# Designing a nanobody against a Sphingomonas EthD family reductase

The surface this nanobody covers is mostly helix, with an edge of strand alongside. It offers two positively charged arginines, a few polar groups and several small hydrophobic side chains. It belongs to an EthD family reductase from Sphingomonas, and the sequence used here may be a single domain of that protein. Every structure and outcome below is a computer prediction, and none comes from a laboratory measurement.

Target: MAILSLHYRMPEDGTFDFDYYTSEHLRLVQRIWGPLLTQVQVLKGVAAPGSQANPDFALITLLHFASDADLTSALAHPEAGSLQQDIANFSPVLPAMQFNSELAG

Starting nanobody: QVQLVQSGGGLVQAGGSLRLSCAASVRTFSDYFFGWYRQAPGKQRELVADISRGGSTGYADSGKGRFTISRDNAKNTVYLQMNRLKPEDTAVYYCHAWSPRRTSDTAWGQGTQVTVSS

Residues are numbered sequentially along each chain, with no antibody numbering scheme. At the start, the binder's CDR1 and CDR2 loops meet target R27, while CDR3 stretches from target T22 to V40. The binder's framework also takes part, touching target Q30, R31 and P35.

In each step, a script makes one or more replacements in the parent, meaning the best design so far. The parent stays the same unless a variant improves on it.

Step 1. What happens with D50→E, S56→Y and P100→S together? In the binder's CDR2, D50 forms salt bridges with target R27 and R31, and S56 hydrogen-bonds to R27. In CDR3, P100 rests against target T22. Prediction: The variant is expected to be a much weaker binder. It has no reliable modelled position on the target. Larger side chains may crowd the arginines, but no single replacement can be blamed.

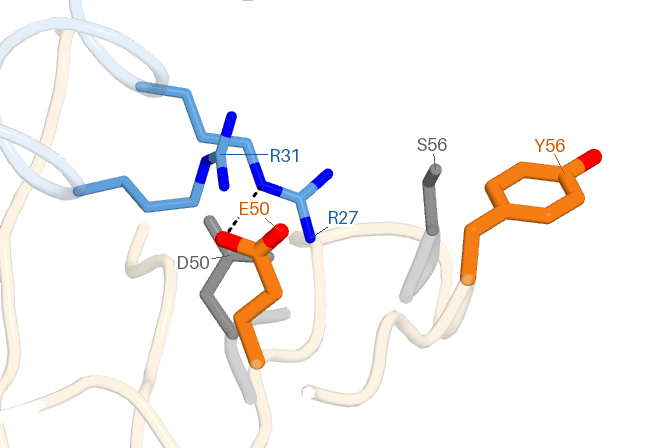
D50→E and S56→Y near target R27 and R31, with old side chains in gray, new ones in orange and target residues in blue. Only one of the repeated predictions is pictured each time, with dashes for its possible hydrogen bonds; the discussion ignores those that don't recur across predictions.

Step 2. What does W98→F do in CDR3? The binder's tryptophan lies against target L26, R27 and Q30. Prediction: It is predicted to impair binding severely. F98 keeps L26 and Q30 and reaches V40, but loses R27. The smaller ring probably covers this stretch of helix less well.

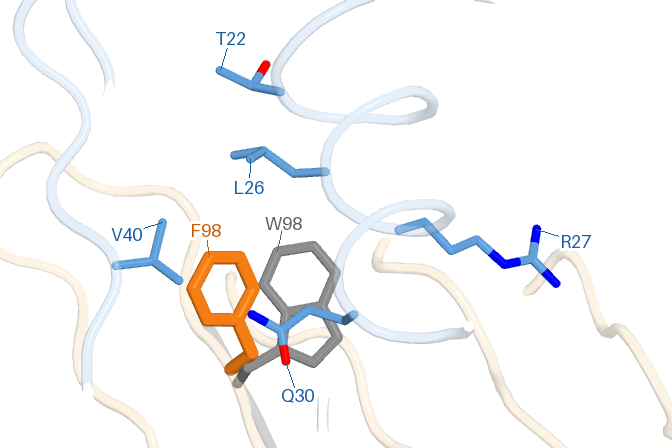
W98→F with target T22, L26, R27, Q30 and V40.

Step 3. How does S52→K fare? This CDR2 serine only grazes target R27. Prediction: The lysine variant is predicted to bind far more weakly. No dependable complex emerges. A long, positively charged side chain beside an arginine plausibly brings both repulsion and crowding.

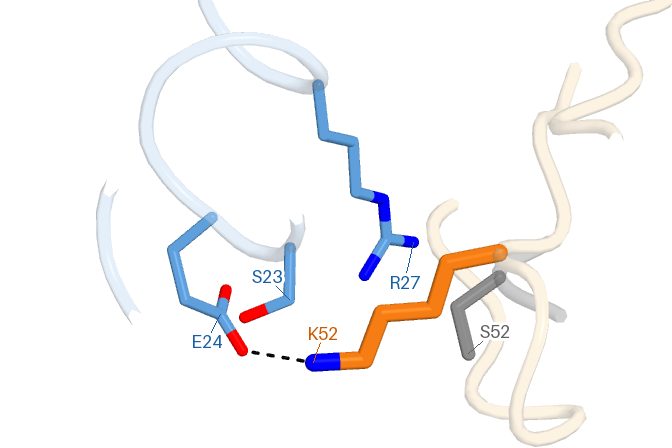
S52→K with target S23, E24 and R27.

Step 4. What about S56→D? The binder's serine hydrogen-bonds to target R27 through both its backbone and its side chain. Prediction: This replacement is predicted to improve binding. D56 keeps the backbone bond and forms a salt bridge with R27, so the gain likely comes from pairing opposite charges at almost the same reach. The variant becomes the parent.

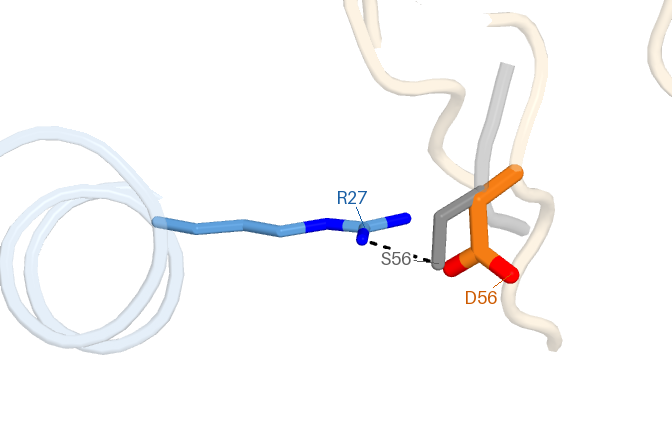
S56→D beside target R27.

Step 5. How does W98→F behave with D56 in place? The binder's tryptophan still covers target L26, R27 and Q30. Prediction: The variant is a poorer predicted binder than its parent. This time F98 touches all three residues, so a lost partner cannot be the explanation. Tryptophan's broader double ring may simply fit them more fully.

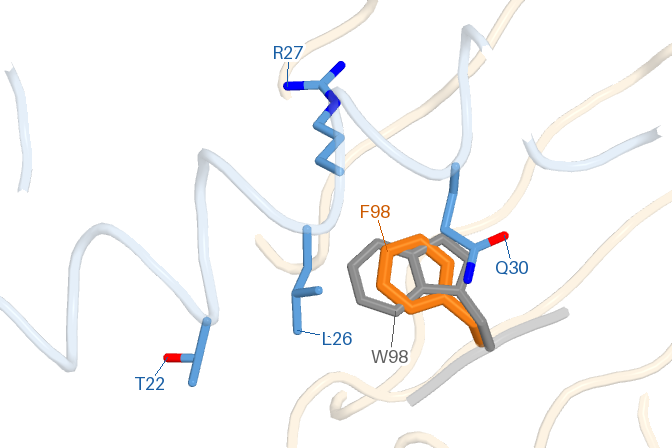
W98→F with target T22, L26, R27 and Q30.

Step 6. What is the effect of R101→Y? This CDR3 arginine has no lasting contact with the target. Prediction: Binding is expected to stay about the same. Y101 finds no steady partner either, which probably explains why exchanging a charge for an aromatic ring matters so little.

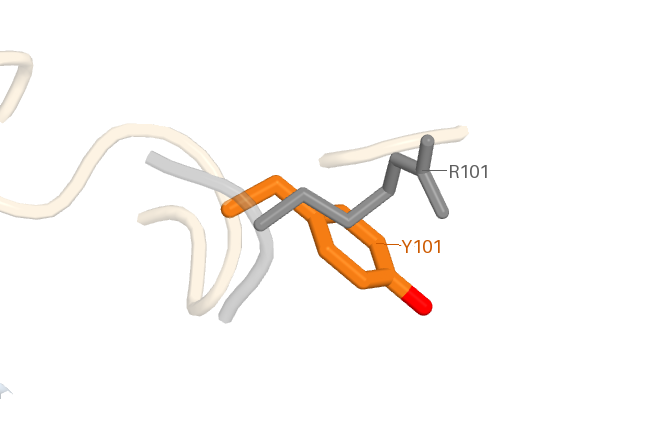
R101→Y, with no target residue near enough to be drawn.

Step 7. What does F33→Y do in CDR1? In this parent, the binder's phenylalanine leans on target R27. Prediction: The variant is predicted to bind about as tightly as the parent. Y33 keeps R27 and adds a hydrogen bond to the backbone of target S23. That bond may only repay the cost of taking the hydroxyl out of water. The parent keeps F33.

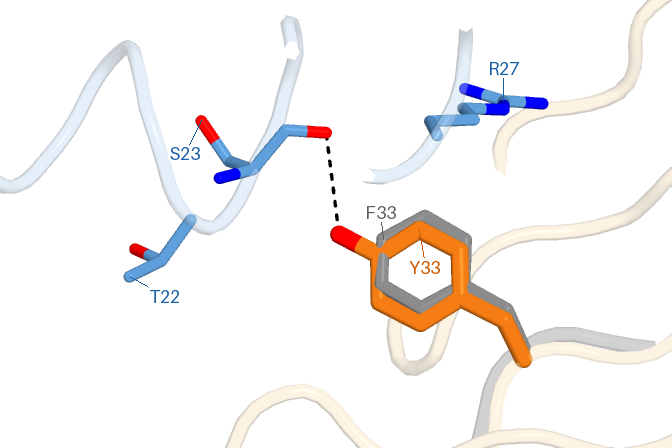
F33→Y with target T22, S23 and R27.

Step 8. How do F33→W, S52→E and T57→D work together? Binder F33 sits against target R27, which S52 and T57 in CDR2 only brush. Prediction: The combination is a far poorer predicted binder. W33 touches S23 and R27, but neither new acid forms a salt bridge, and binder P100 loses target T22. The larger ring or the crowd of negative charges may shift the fit, though their effects cannot be separated.

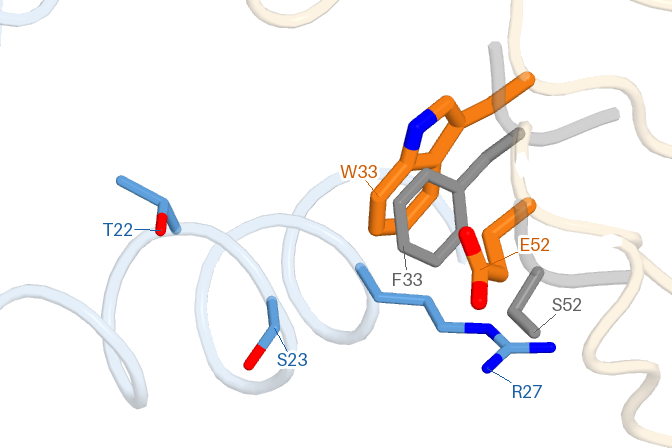
F33→W and S52→E with target T22, S23 and R27.

Step 9. What follows from F33→L, P100→R and T106→N? Binder F33 contacts target R27, P100 contacts T22, and T106 in CDR3 lightly touches Q30 and T38. Prediction: Together they are predicted to impair binding greatly. The nanobody has no clear placement on the target. Losing an aromatic ring or a loop-stiffening proline could each matter, but the cause is unresolved.

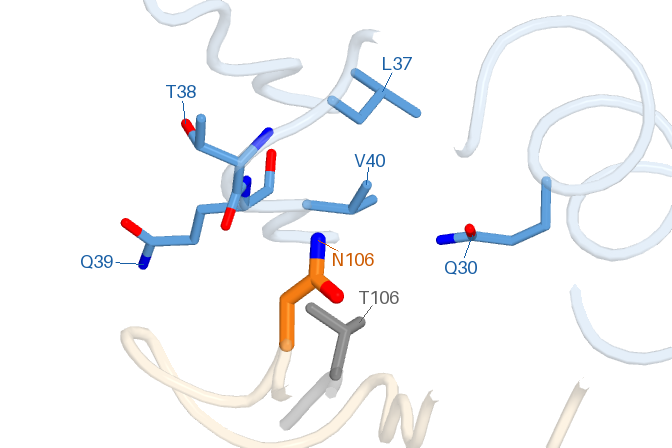
T106→N with target Q30, L37, T38, Q39 and V40.

Step 10. What does G58→Q bring to CDR2? The binder's glycine makes only glancing contact with target R27 and R31. Prediction: The variant is expected to be a weaker binder. Q58 settles against R27, while binder D50 loses its contact with R31, salt bridge included. The added side chain seems to disturb a more valuable interaction than the one it makes.

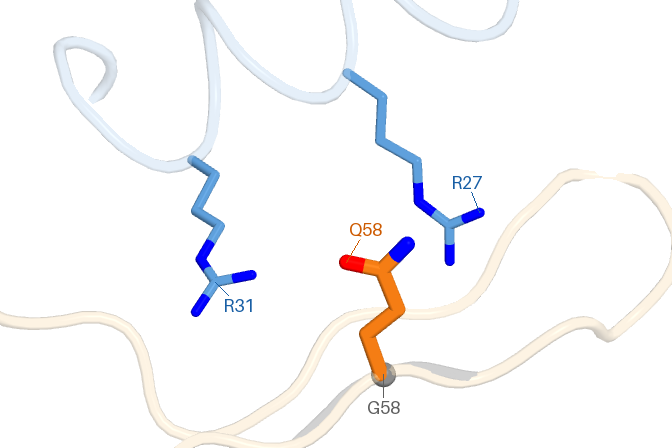
G58→Q with target R27 and R31.

Step 11. How does T106→M fare? The binder's short threonine just skims target Q30 and T38. Prediction: The methionine variant is predicted to bind more tightly. M106 lies against target Q39 and V40. Its long, flexible, nonpolar side chain probably buries surface that threonine cannot reach. M106 joins D56 in the parent.

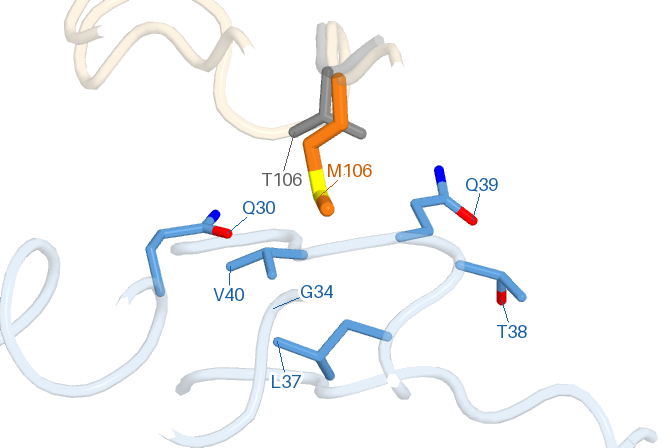
T106→M with target Q30, G34, L37, T38, Q39 and V40.

Step 12. What happens with D56→E? The binder's aspartate holds target R27 by a salt bridge and a backbone hydrogen bond. Prediction: There is little change in predicted binding. E56 keeps both interactions, although it comes close to the like charge of target E24. Either acid appears able to serve R27, and the parent retains D56.

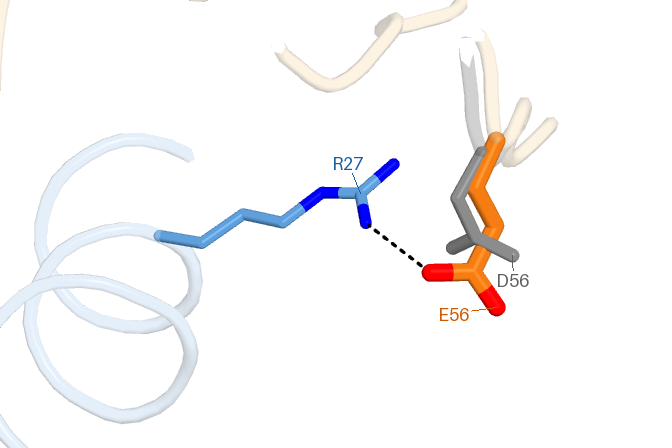
D56→E beside target R27.

Step 13. What comes of W98→E, T103→F and M106→T, all in CDR3? Binder W98 covers target L26, R27 and Q30, and M106 meets Q39 and V40. T103 now touches target V42 and hydrogen-bonds to its backbone. Prediction: This variant is expected to be a far weaker binder. Its position on the target is uncertain. Removing two large hydrophobic side chains is a likely cause, in line with steps 2, 5 and 11, while the part played by F103 is unknown.

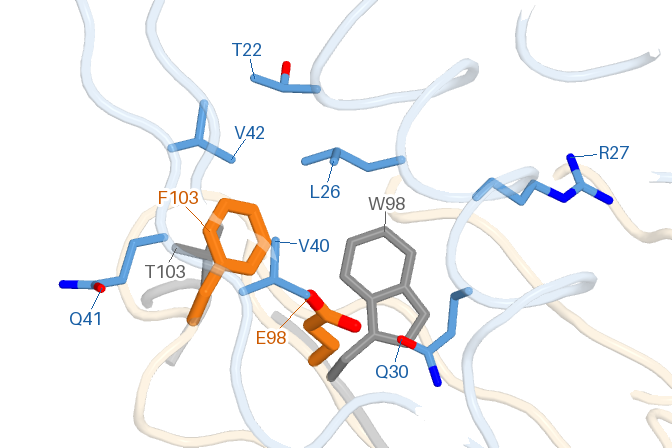
T103→F and W98→E with target L26, R27, Q30, V40 and V42 among the residues drawn.

Step 14. What does S52→A do? The binder's serine remains at the fringe of target R27. Prediction: Predicted binding is essentially unchanged. A52 touches R27 just as lightly, suggesting that the hydroxyl is dispensable. Elsewhere, binder M106 loses contact with target V40 at no evident cost.

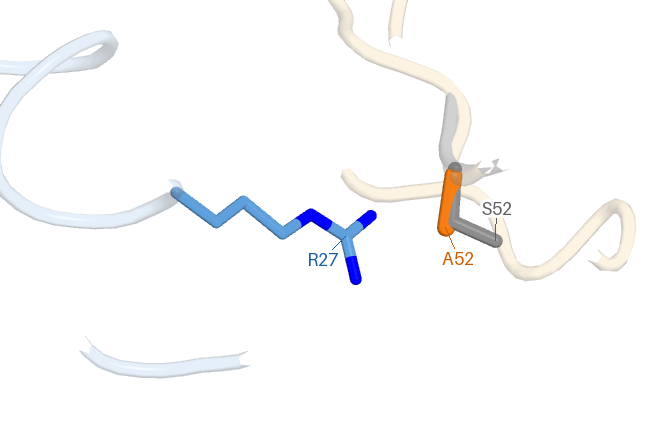
S52→A beside target R27.

Step 15. How do D50→Y, S52→Q and S104→N fare together? Binder D50 bridges target R27 and R31, and S52 grazes R27. In CDR3, S104 shares a backbone-to-backbone hydrogen bond with target V40. Prediction: The variant is predicted to bind much more weakly. No trustworthy binding arrangement is found. Tyrosine cannot replace the two salt bridges, a plausible reason, though the other replacements may contribute.

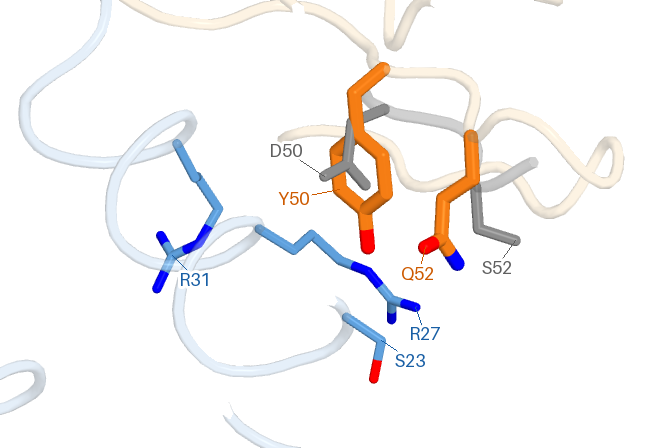
D50→Y and S52→Q with target S23, R27 and R31.

Step 16. What about F33→I, D50→R and G58→P? Binder F33 here touches target S23 and R27, D50 pairs with R27 and R31, and G58 brushes both arginines. Prediction: These replacements are predicted to impair binding heavily. The complex cannot be modelled with any certainty. R50 would put a positive charge beside two others, but the lost ring and the proline's backbone constraint are also suspects.

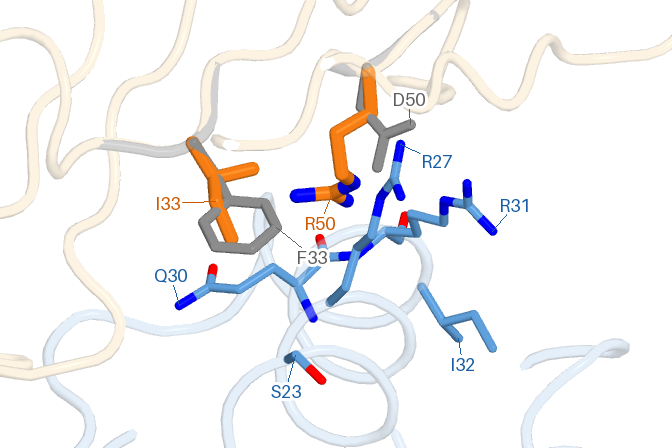
D50→R and F33→I, with the variant overlaid on the parent's pose, near target S23, R27, Q30, R31 and I32.

Step 17. What results from F33→Y, G54→D and T103→P? Binder F33 rests on target S23 and R27, G54 in CDR2 has no steady partner, and T103 touches V42 and bonds to its backbone. Prediction: The variant is a better predicted binder. Y33 adds a hydrogen bond to the S23 backbone, and D54 makes no lasting contact. P103 gives up threonine's hydrogen bond but nestles against target L26, V40 and V42. That hydrophobic fit may help, especially as F33→Y alone made little difference in an earlier parent, but no step isolates it. All three replacements are carried forward.

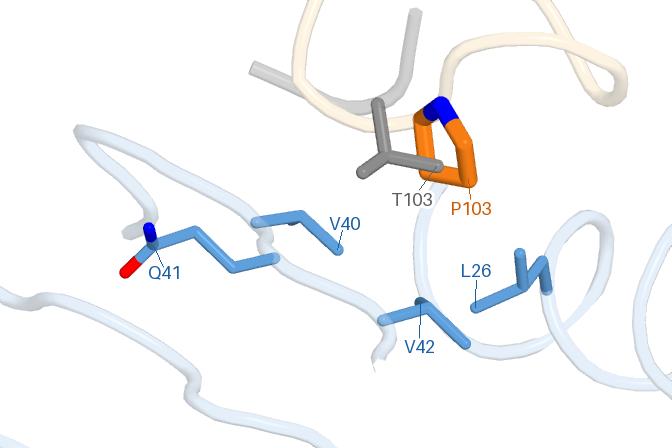
T103→P with target L26, V40, Q41 and V42.

Step 18. How does W98→Q fare in this parent? The binder's tryptophan still spans target L26, R27 and Q30. Prediction: The glutamine variant is expected to be a much weaker binder. It finds no convincing place on the target. As with phenylalanine, a smaller side chain probably cannot stand in for tryptophan's broad face, and glutamine also lacks an aromatic ring.

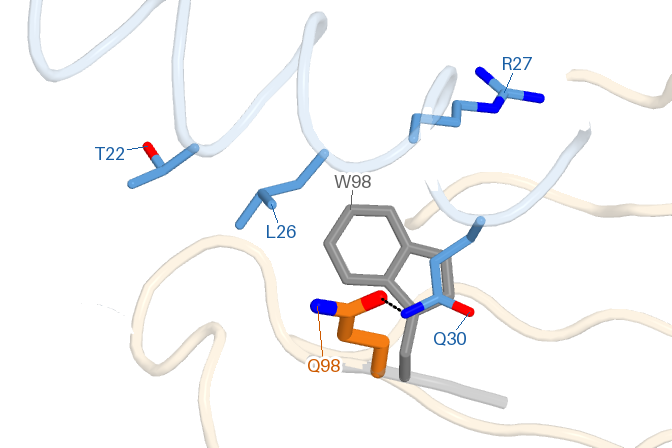
W98→Q with target T22, L26, R27 and Q30.

Step 19. What does S104→T do? The backbone of this binder serine hydrogen-bonds to that of target V40. Prediction: The replacement is predicted to impair binding. T104 keeps the bond and gains target Q41, while binder M106 loses V40. The branched side chain may nudge the loop, but the same contact vanished harmlessly in step 14, so the contacts do not fully explain the result.

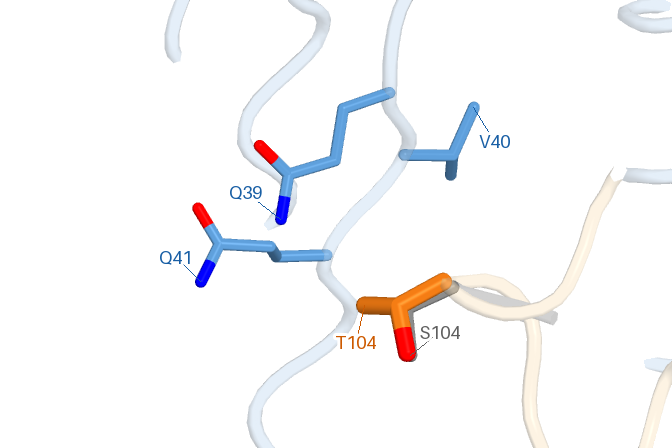
S104→T with target Q39, V40 and Q41.

The best design overall is the one from step 17, carrying F33→Y, G54→D, S56→D, T103→P and T106→M. It is predicted to bind much more tightly than the starting nanobody, and its interface is modelled with confidence.

Final nanobody: QVQLVQSGGGLVQAGGSLRLSCAASVRTFSDYYFGWYRQAPGKQRELVADISRDGDTGYADSGKGRFTISRDNAKNTVYLQMNRLKPEDTAVYYCHAWSPRRPSDMAWGQGTQVTVSS

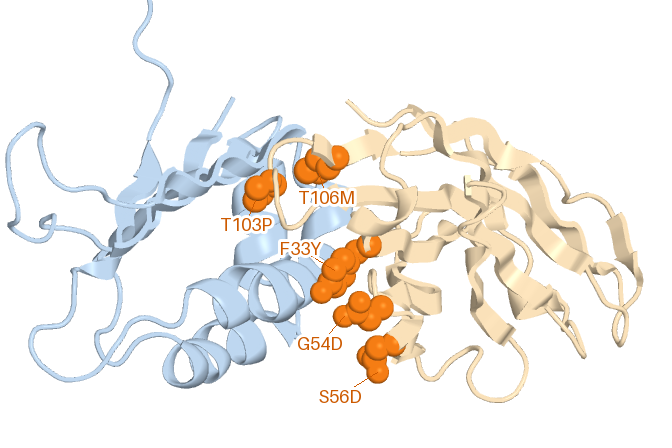
The final complex, with the target in pale blue, the binder in pale orange and side chains that differ from the start as orange spheres.

So what does this target want from a binder? At its arginines, the predictions favor well-placed acids: binder D50 pairing with target R27 and R31, and aspartate or glutamate at binder position 56 pairing with R27. D50 is only ever replaced alongside other residues, so its importance is inferred. Across target L26, R27 and Q30, they favor tryptophan at binder position 98. Phenylalanine and tyrosine both suit position 33, beside target S23 and R27.

Toward the strand, the predictions favor nonpolar contact. Binder M106 ends up against target L37 and V40, and P103, whose individual benefit is untested, meets L26, V40 and V42. Between them, S104 supplies a backbone hydrogen bond to V40. Binder P100 on target T22 completes the interface, together with Y37, R45, L47, H96 and W108 around target Q30, R31, G34 and P35.

The predictions argue against shrinking binder W98, placing lysine at position 52 or adding a branch at 104. Near the arginines, they favor keeping positions 52 and 58 small, since a new contact there can come at the price of an existing salt bridge, as it does with Q58.